The starting design is an antibody Fv set against the beta subunit of protocatechuate 3,4-dioxygenase from Tropicimonas. All structures and binding effects here are computed, not measured.

Target: MSGTRVDRGRRRLALGAPALLLGATVSGPVSALTTTPKQSEGPFYPRNIPSDSDADLTVFNNKRAPGEVIEMVGRLFTTKGQLLPGGRIEIWHCDVNGVYAHVGRNTPPGFQGFGAVRTDSSGAYRFRTTLPGIYPGRTRHIHVKVRGANGAALTTQMYFPGEPGNERDGLLRRARNPAALIARNEPGPPPRYVFDIVLG

Starting design: VH: EVKLVESGGGLVQPGGSLRLSCATSGFTFSDYYMAWVRQPPGKALEWLAFIFSKAYESTTDYSASVKGRFTISRDNSQSILYLQMNTLRAEDSATYYCARLNPELGAFDYWGQGTLVTVSA VL: QVLMTQTPLSLPVSLGDQASISCRSSQSLLYNGTNIYLEWYLQKPGQSPKLLIYKVSNRFSGVPDRFSGSGSGTDFTLKISRVEAEDLGVYYCFQMLLMPFTFGGGTKLEIK

A model of the two together, with the target as the first chain:
């Protein structure tokens, strides 16, 4: 959810972002928000967190990852609508060939495969990464693990809008609220995918 | 050495049921996606059902031809894939194959020998 | 559902000939930022299918280099540069991108 105009990628100061949730346009007292649905971690979470675990997954060992560059952005909330600064967001996903970096025998050069960031004073996070490929049986997705500074945790997956596989992916279809797991696209360059997360 | 061995085929009347098994060895079964494919005598292959690995909670999907009548399942502790076939029809007569999806290739790299199901009145 | 149409249905050859088998999908299998999951399988008489080609053009382990796959979008081809007796059987294309996954109708390669 982007509650404001897009600025030129500058970070905003922490403001009373909850006030943007009032009324029909963004105002009014915040009712309880529905938690982001949980999804399975899958088999590819790294056993050892890579030394290059920053929020830019497009460069690893001084090489550029193959594939289309995208941004993944969003904010972290409680169910009461409070922004959560200092939360840890981790992502991992496959490369353009459907291969995860830390699991495949021939790890692609330049593909980091895992990234982590903390939410800023406005509860916001940003990743720069590559568009994941598709592997059979799953629609396009990014794995997400979240730990709020308040101790709440979530493991889930972000999905992409407009993917033909979204109607047939068994994990997405079975989610309690599948629409909450599909990012909103903002055109680029690079394309930006907005994924807000509500911890319980 | 990867091995897939189907069993449980046979002669059954319309409306009846059968359970097919696919015993596997030579790989970590619970890490792999699995499928059932059938072939009526003298006809083309038809994909029927798909089951995810244990890490994806063994989620399933089906072709329209068998959805609601067939159930794919897996026993990860015994490394066995199953197909429960209910409300069988004459057009379900076929050889049934299990197949393993290799995630790096994105393809079925190993197949069983098949088991024959004949549905006749 | 994606329909996969193979031609020809039967392909008689002499040993040593080149063979070419076509597979056409009813929808494009070319998708931004990912592989084309188009495969070829050979089923010899009395046997189960065996993987030949995956992701359009990659030979599976142990498959001779006389087999080659090509294509994109809706049109795909399997070629055998010099047919040997062990190559006889029915060839199937298969797409594994869009559920339900679908096979072509098969092409029987046989001796004249």
């Amino acid at each position: 959810m982007s509650g404001t105009r897009v600025d030129r990628g500058r970070r905003r100061l922490a403001l009373g972002a909850p006030a943007l949730l009032l009324g029909a346009t963004v105002s009014g007292p915040v009712s309880a928000l529905t938690t982001t649905p949980k999804q399975s971690e899958g088999p590819f979470y790294p056993r050892n967190i890579p030394s290059d675990s920053d929020a830019d997954l497009t460069v690893f060992n001084n090489k550029r990852a193959p594939g289309e560059v995208i941004e993944m952005v969003g904010r972290l909330f409680t169910t009461k609508g409070q922004l959560l600064p200092g939360g840890r967001i981790e992502i991992w996903h496959c490369d353009v060939n459907g291969v995860y970096a830390h699991v495949g025998r021939n790890t692609p050069p330049g593909f980091q495969g895992f990234g982590a960031v903390r939410t800023d004073s406005s509860g916001a996070y940003r990743f720069r990464t590559t568009l994941p490929g598709i592997y059979p049986g799953r629609t396009r997705h990014i794995h997400v693990k979240v730990r709020g500074a308040n101790g709440a945790a979530l493991t889930t997956q972000m999905y992409f809008p407009g993917e033909p596989g979204n109607e047939r992916d068994g994990l997405l279809r079975r989610a309690r609220n599948p629409a909450a797991l599909i990012a909103r696209n903002e055109p680029g360059p690079p394309p930006r995918y907005v994924f807000d997360i509500v911890l319980g | 050495e990867v091995k897939l061995v189907e069993s449980g085929g046979g002669l059954v009347q319309p409306g009846g049921s059968l359970r097919l098994s696919c015993a596997t060895s030579g790989f970590t079964f619970s890490d792999y996606y699995m499928a059932w494919v059938r072939q009526p005598p003298g006809k083309a292959l038809e994909w029927l059902a798909f089951i995810f690995s244990k890490a994806y909670e063994s989620t399933t999907d089906y072709s329209a031809s068998v959805k609601g009548r067939f159930t794919i399942s897996r026993d990860n502790s015994q490394s066995i894939l199953y197909l429960q076939m209910n409300t069988l029809r004459a057009e379900d007569s076929a050889t049934y194959y299990c197949a393993r999806l290799n995630p790096e290739l994105g393809a079925f790299d190993y197949w069983g020998q098949g088991t024959l199901v004949t549905v006749s009145a | 559902q994606v329909l996969m149409t193979q031609t020809p249905l039967s392909l008689p050859v002499s040993l040593g000939d080149q063979a070419s088998i076509s597979c056409r999908s009813s929808q494009s299998l070319l998708y931004n930022g990912t592989n084309i999951y188009l495969e070829w399988y050979l089923q010899k008489p009395g046997q189960s299918p065996k993987l030949l080609i995956y992701k359009v053009s990659n030979r599976f382990s142990g498959v001779p280099d006389r087999f080659s796959g090509s294509g994109s979008g809706t049109d795909f081809t399997l070629k055998i540069s010099r047919v040997e007796a062990e190559d006889l059987g029915v060839y199937y294309c298969f797409q594994m991108l869009l559920m339900p996954f679908t096979f072509g109708g098969g092409t029987k390669l046989e001796i004249k």

Numbering is sequential along each chain. Residues labelled VH or VL belong to the antibody, and the rest to the target.

The Fv straddles the target loop from Gly133 to Arg138. VL CDR1 lies along Gly133 to Pro136 and reaches Asn97 and Glu68. VH CDR2 covers Gly137, the Ser40 to Pro43 stretch and the helix carrying Leu171 and Arg174. Each mutant is built on the working design, the best so far, and compared with it.

## Mutant 1: VL G33R

VL Gly33 only grazes Val96, Pro132, Gly133 and Arg140. With G33R, is the binder predicted to become less sticky toward the target?

Result: Yes, less sticky. No reliable pose emerges. A long, positive side chain may be hard to fit in this turn beside Arg140.

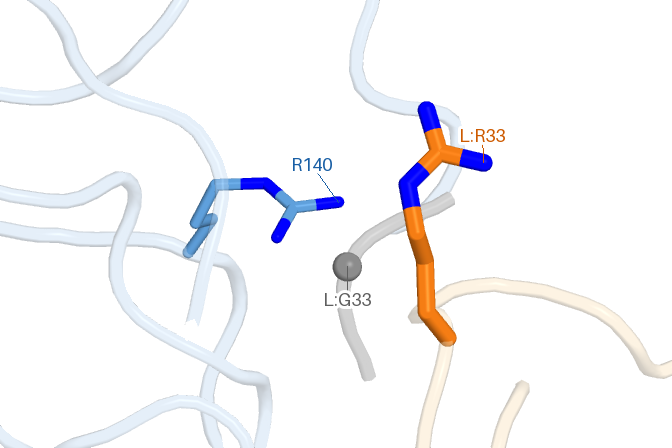
VL G33R near Arg140, laid onto the earlier design's pose, with the old side chain gray, the new one orange and target residues blue. Here and below, any dashes link polar atoms that lie close in one sampled model; the text goes by what most predictions agree on, which may be fewer bonds.

## Mutant 2: VL N35H

VL Asn35 hydrogen-bonds to the backbone of Asn97. Briefly: N35H and predicted binding?

Result: Greatly impaired. The model cannot place this mutant with confidence. Backbone hydrogen bonds demand precise geometry, which a histidine ring probably cannot copy from the smaller amide.

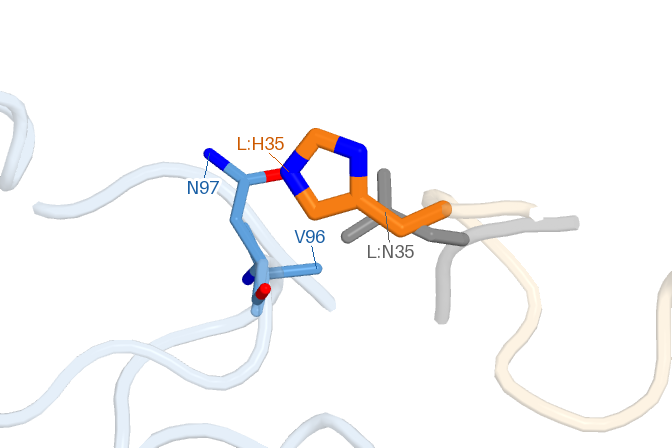
VL N35H beside Val96 and Asn97.

## Mutant 3: VH Y56F + VL N35T

VH Tyr56 rests against Gly42, Pro43, His143 and Leu171, and hydrogen-bonds to Tyr135, Arg138 and His143. VL Asn35 holds the Asn97 backbone. What is the expected effect of Y56F + N35T?

Result: Expected to diminish binding sharply. The pose is uncertain. Phenylalanine lacks the hydroxyl and threonine has a shorter reach, so either could break hydrogen bonds.

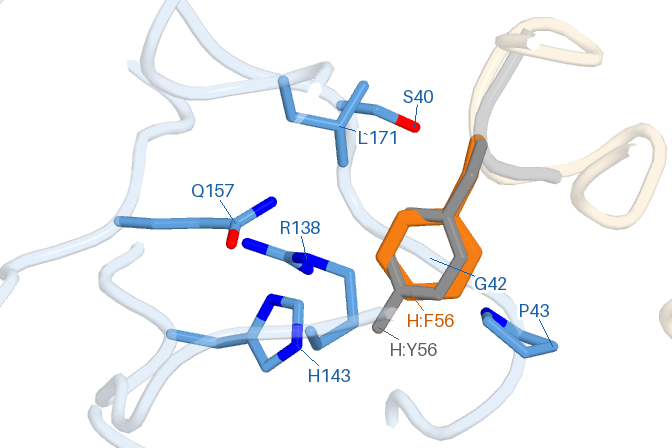
VH Y56F among Gly42, Pro43, Arg138, His143 and Leu171.

## Mutant 4: VH L101I + VL Y37F

VH Leu101 touches Pro136. VL Tyr37 lies along Ile134 to Pro136 and hydrogen-bonds to the Ile134 backbone. Does L101I + Y37F compromise predicted binding?

Result: Yes, it is compromised. No dependable pose is found. The missing hydroxyl is a plausible cause, but isoleucine's altered branching may also contribute.

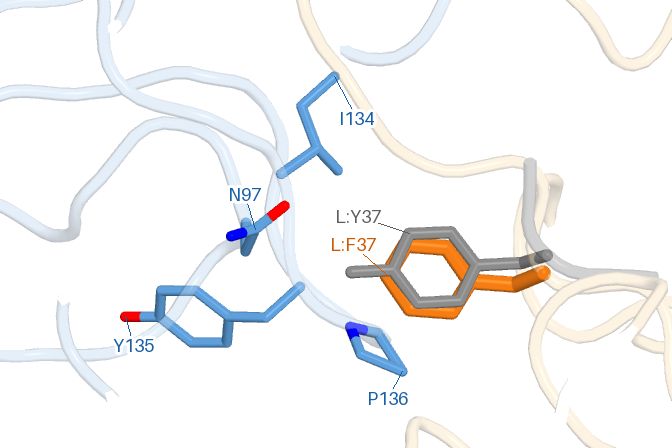
VL Y37F with Asn97, Ile134, Tyr135 and Pro136.

## Mutant 5: VL N32R

VL Asn32 hydrogen-bonds to Glu68 and, through its backbone, to Arg140. Does N32R make the modelled binder less sticky?

Result: No, stickier. VL Arg32 keeps the backbone bond, forms a salt bridge with Glu68, leans on Leu131 and hydrogen-bonds to Tyr193. Its length and charge appear to suit this acidic spot. N32R enters the working design.

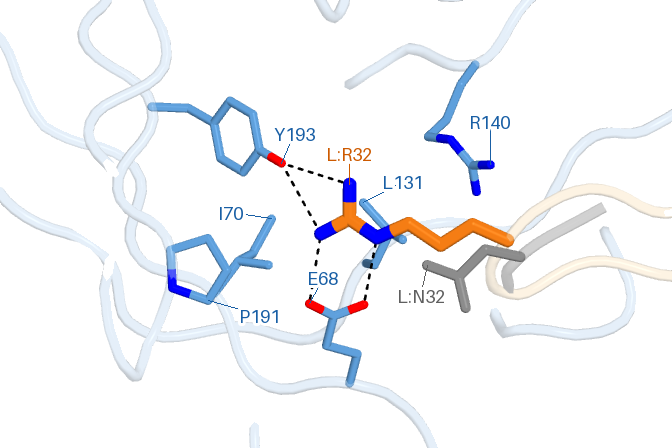
VL N32R with Glu68, Leu131, Arg140 and Tyr193.

## Mutant 6: VH F52Y

VH Phe52 sits against Gly137, Arg138 and Leu171. What does F52Y do to computed binding?

Result: Essentially nothing. The tyrosine keeps those contacts and hydrogen-bonds to the Gly137 and Gly170 backbones, while VH Glu57 loses Ser40. The new bonds may only repay the cost of taking a hydroxyl out of water. Phenylalanine stays.

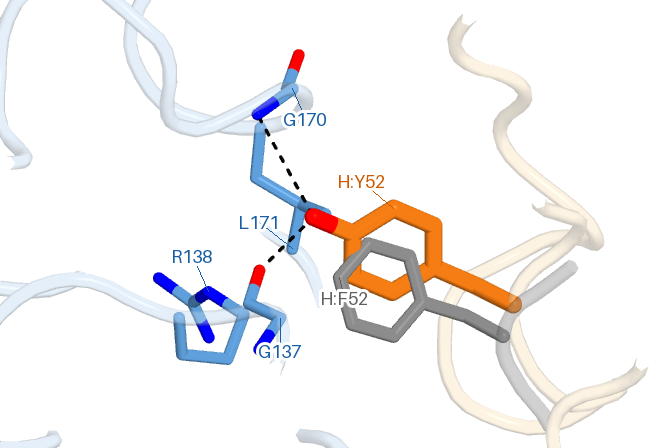
VH F52Y among Gly137, Arg138, Gly170 and Leu171.

## Mutant 7: VH A55G

VH Ala55 packs against Gly42 and Pro43. How is A55G expected to affect binding?

Result: Expected to enhance it. VH Gly55 makes a backbone-to-backbone hydrogen bond with Gly42. VH Tyr56 gains packing with Arg138 and a bond to His141, and VL Tyr31 contacts Ile134. Removing the methyl probably lets the loop settle closer. A55G is kept.

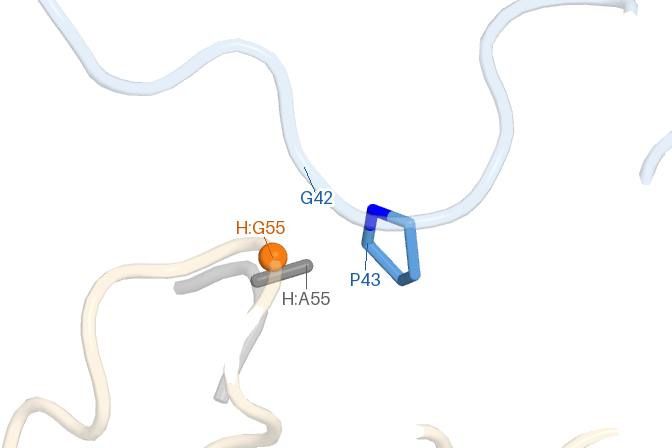
VH A55G beside Gly42 and Pro43.

## Mutant 8: VH P103Y + E104V

In CDR3, VH Pro103 has no lasting target contact, and VH Glu104 only brushes Val99, Arg105 and Asn106. Is P103Y + E104V predicted to compromise binding?

Result: No, to strengthen it. VH Tyr103 nestles against Phe44, Val99, Tyr100 and Tyr135 and hydrogen-bonds to the Tyr100 backbone, while VH Val104 skims Val99. Elsewhere, VH Tyr62 gains a backbone bond to Arg168 and VL Tyr31 loses one to Gly162. Filling the aromatic patch likely helps, though neither mutation is tested alone. Both are carried forward.

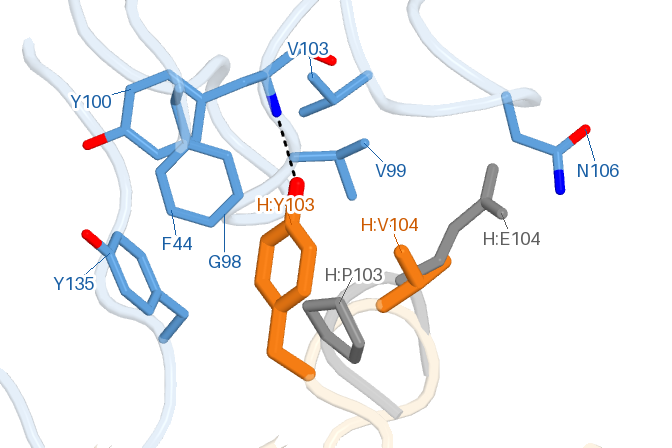
VH P103Y + E104V with Phe44, Val99, Tyr100 and Tyr135.

## Mutant 9: VL T34L

VL Thr34 lies on Gly133 and Ile134 and hydrogen-bonds to the Ile134 backbone. With T34L, is the binder predicted to be less sticky?

Result: Yes, less sticky. Leucine gives up these contacts and merely grazes Val96. VH Tyr33 also loses Tyr135, and VH Asp61 and VH Tyr62 release Arg168. The site seems to need a small, polar side chain.

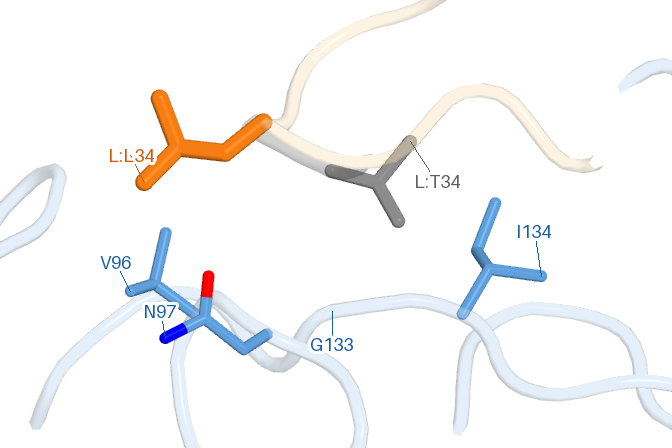
VL T34L near Val96, Asn97, Gly133 and Ile134.

## Mutant 10: VH E57W

VH Glu57 rests against Ser40. In short: E57W and modelled binding?

Result: No real effect. Tryptophan spreads over Lys38, Gln39 and Ser40, but covering this polar edge apparently earns little. Glutamate remains.

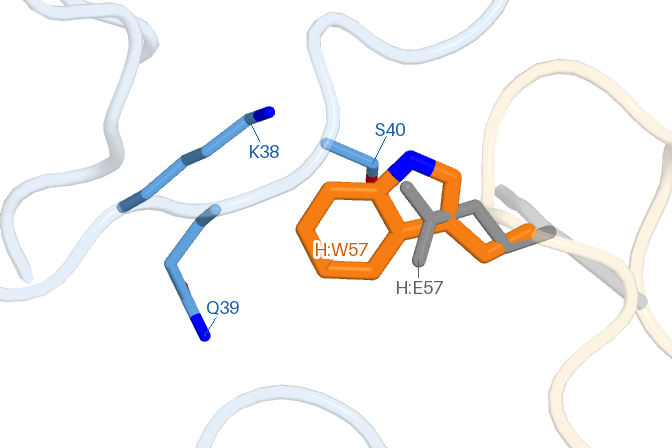
VH E57W along Lys38, Gln39 and Ser40.

## Mutant 11: VH F52L

VH Phe52 still contacts Gly137, Arg138 and Leu171. What effect is F52L expected to have?

Result: Expected to enhance binding. Leucine touches only Gly137, and VH Thr59 gains a hydrogen bond to Arg174. A smaller nonpolar group may let neighbouring residues seat better against the helix. F52L joins the working design.

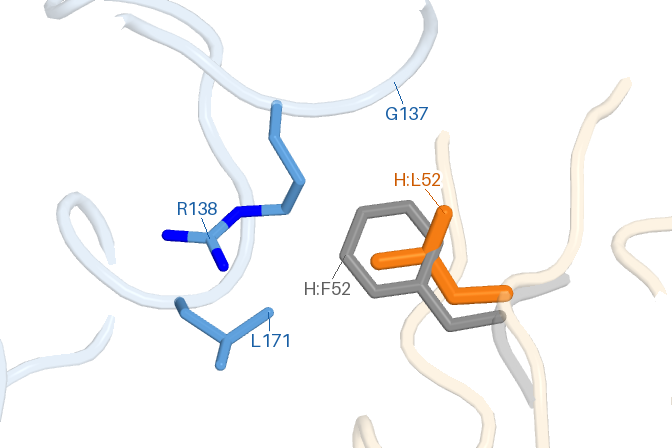
VH F52L with Gly137, Arg138 and Leu171.

## Mutant 12: VH E57D

VH Glu57 now forms a salt bridge with Arg174 as well as touching Ser40. Does E57D compromise computed binding?

Result: No, it is about intact. The shorter aspartate loses the bridge and scarcely reaches Ser40, and VH Thr59 loses its bond to Arg174. These links seem dispensable, although glutamate is retained.

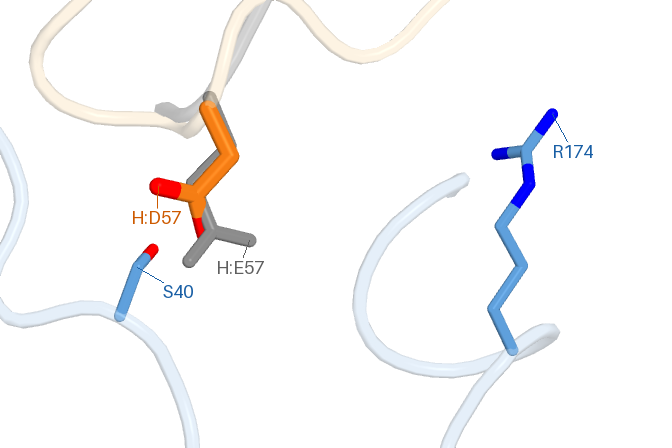
VH E57D with Ser40 and Arg174.

## Mutant 13: VL M99P

VL Met99 packs against Arg168. Does M99P leave the modelled binder less sticky?

Result: No, about equally sticky. Proline also rests on Arg168, suggesting that a modest nonpolar surface is enough. The working design is unchanged.

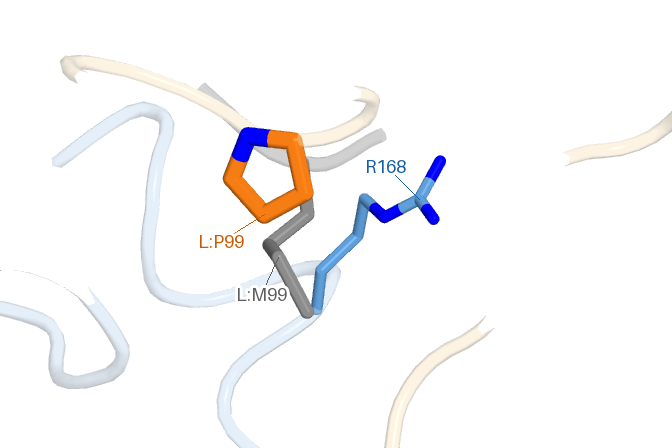
VL M99P beside Arg168.

## Mutant 14: VH L52K

VH Leu52 sits on Gly137. Briefly: L52K and predicted binding?

Result: Severely impaired. Lysine finds no stable contact and the pose shifts. VH Phe50 loses Gly137, VH Tyr56 its bond to His141, and VH Thr59 its contact with Gly170. A positive charge is probably unwelcome between Leu171 and Arg138, where the uncharged residues all fit.

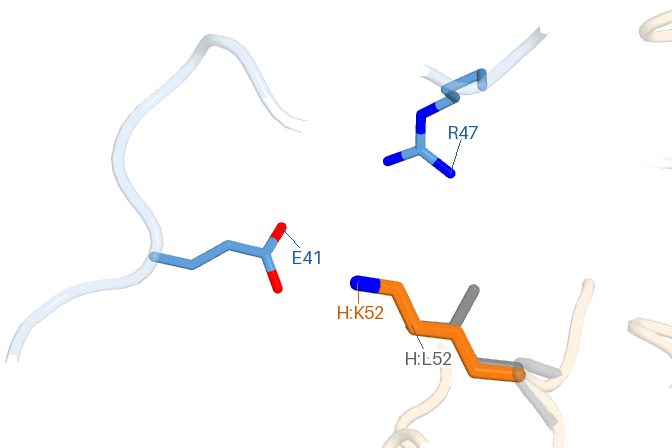
VH L52K with Glu41 and Arg47, the old binder laid onto the new pose.

## Mutant 15: VH F50R + L101P

VH Phe50 covers Gly137, and VH Leu101 now only just reaches Pro136. What is the expected effect of F50R + L101P?

Result: Expected to diminish binding greatly. VH Arg50 packs against Gly137 and hydrogen-bonds to its backbone, while VH Pro101 makes no steady contact. Backbone bonds appear from VH Thr60 to Arg174, VL Gly33 to Arg140 and VL Met99 to Arg168. However, VH Asp61 and VH Tyr62 release Arg168, and VH Thr59 loses its Arg174 bond. Added charge near the target's arginines or a proline-distorted CDR3 could be responsible.

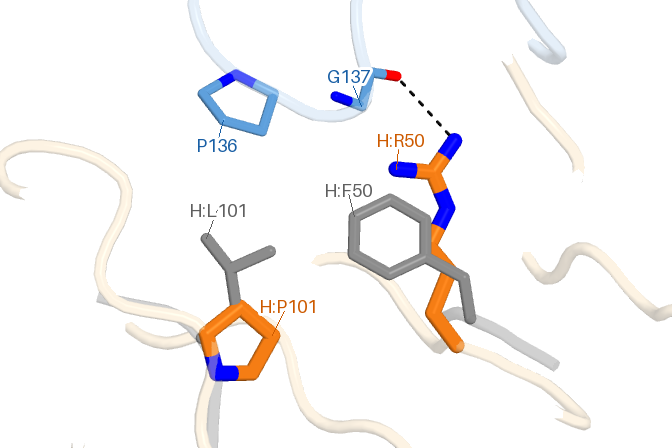
VH F50R + L101P by Pro136 and Gly137.

## Mutant 16: VL L30A

VL Leu30 makes no persistent contact with the target. Is L30A predicted to compromise binding?

Result: No, it stays much the same. Alanine makes no lasting contact either, as fits a side chain outside the interface. Leucine is kept.

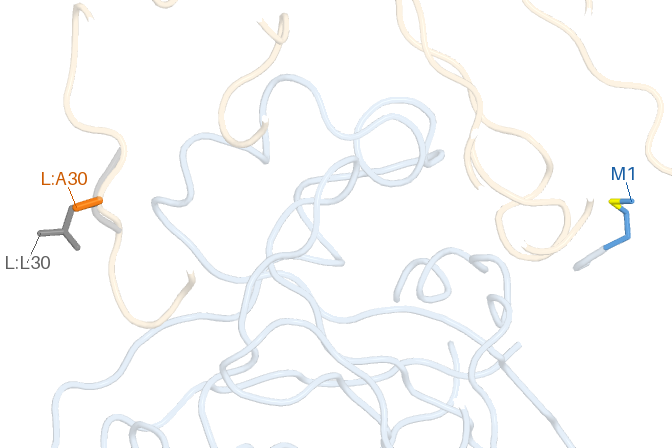
VL L30A, with the target's Met1 drawn.

## What this target wants

The best design is mutant 11, carrying VH F52L + A55G + P103Y + E104V and VL N32R. It has a confidently modelled interface and is predicted to bind far better than the start.

Final design: VH: EVKLVESGGGLVQPGGSLRLSCATSGFTFSDYYMAWVRQPPGKALEWLAFILSKGYESTTDYSASVKGRFTISRDNSQSILYLQMNTLRAEDSATYYCARLNYVLGAFDYWGQGTLVTVSA VL: QVLMTQTPLSLPVSLGDQASISCRSSQSLLYRGTNIYLEWYLQKPGQSPKLLIYKVSNRFSGVPDRFSGSGSGTDFTLKISRVEAEDLGVYYCFQMLLMPFTFGGGTKLEIK

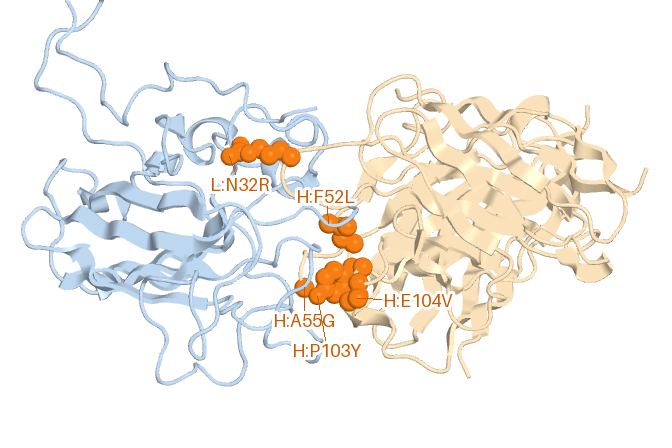
The whole final complex, with the target pale blue, the binder pale orange and the side chains that differ from the start as orange spheres.

In VL, the predictions favor small hydrogen-bonding residues against exposed target backbone: VL Thr34 at Ile134 and VL Asn35 at Asn97. They also favor glycine at VL 33 and a long, positive side chain at VL 32, facing Glu68.

In VH, they favor a compact nonpolar residue at VH 52 over Gly137 and glycine at VH 55 against Gly42. VH Tyr103 on the Phe44 and Tyr100 patch is favored together with VH Val104. VH Tyr56, VH Phe50 and VL Tyr37 look worth preserving, though each is changed only alongside another mutation.

VH 57, VL 30 and VL 99 tolerate the substitutions tried. The predictions argue against extra bulk at VL 33 to 35, positive charge near Gly137 and, more tentatively, removing the interface tyrosines' hydroxyls. More contacts alone do not ensure better predicted binding: fit and chemistry seem to matter more.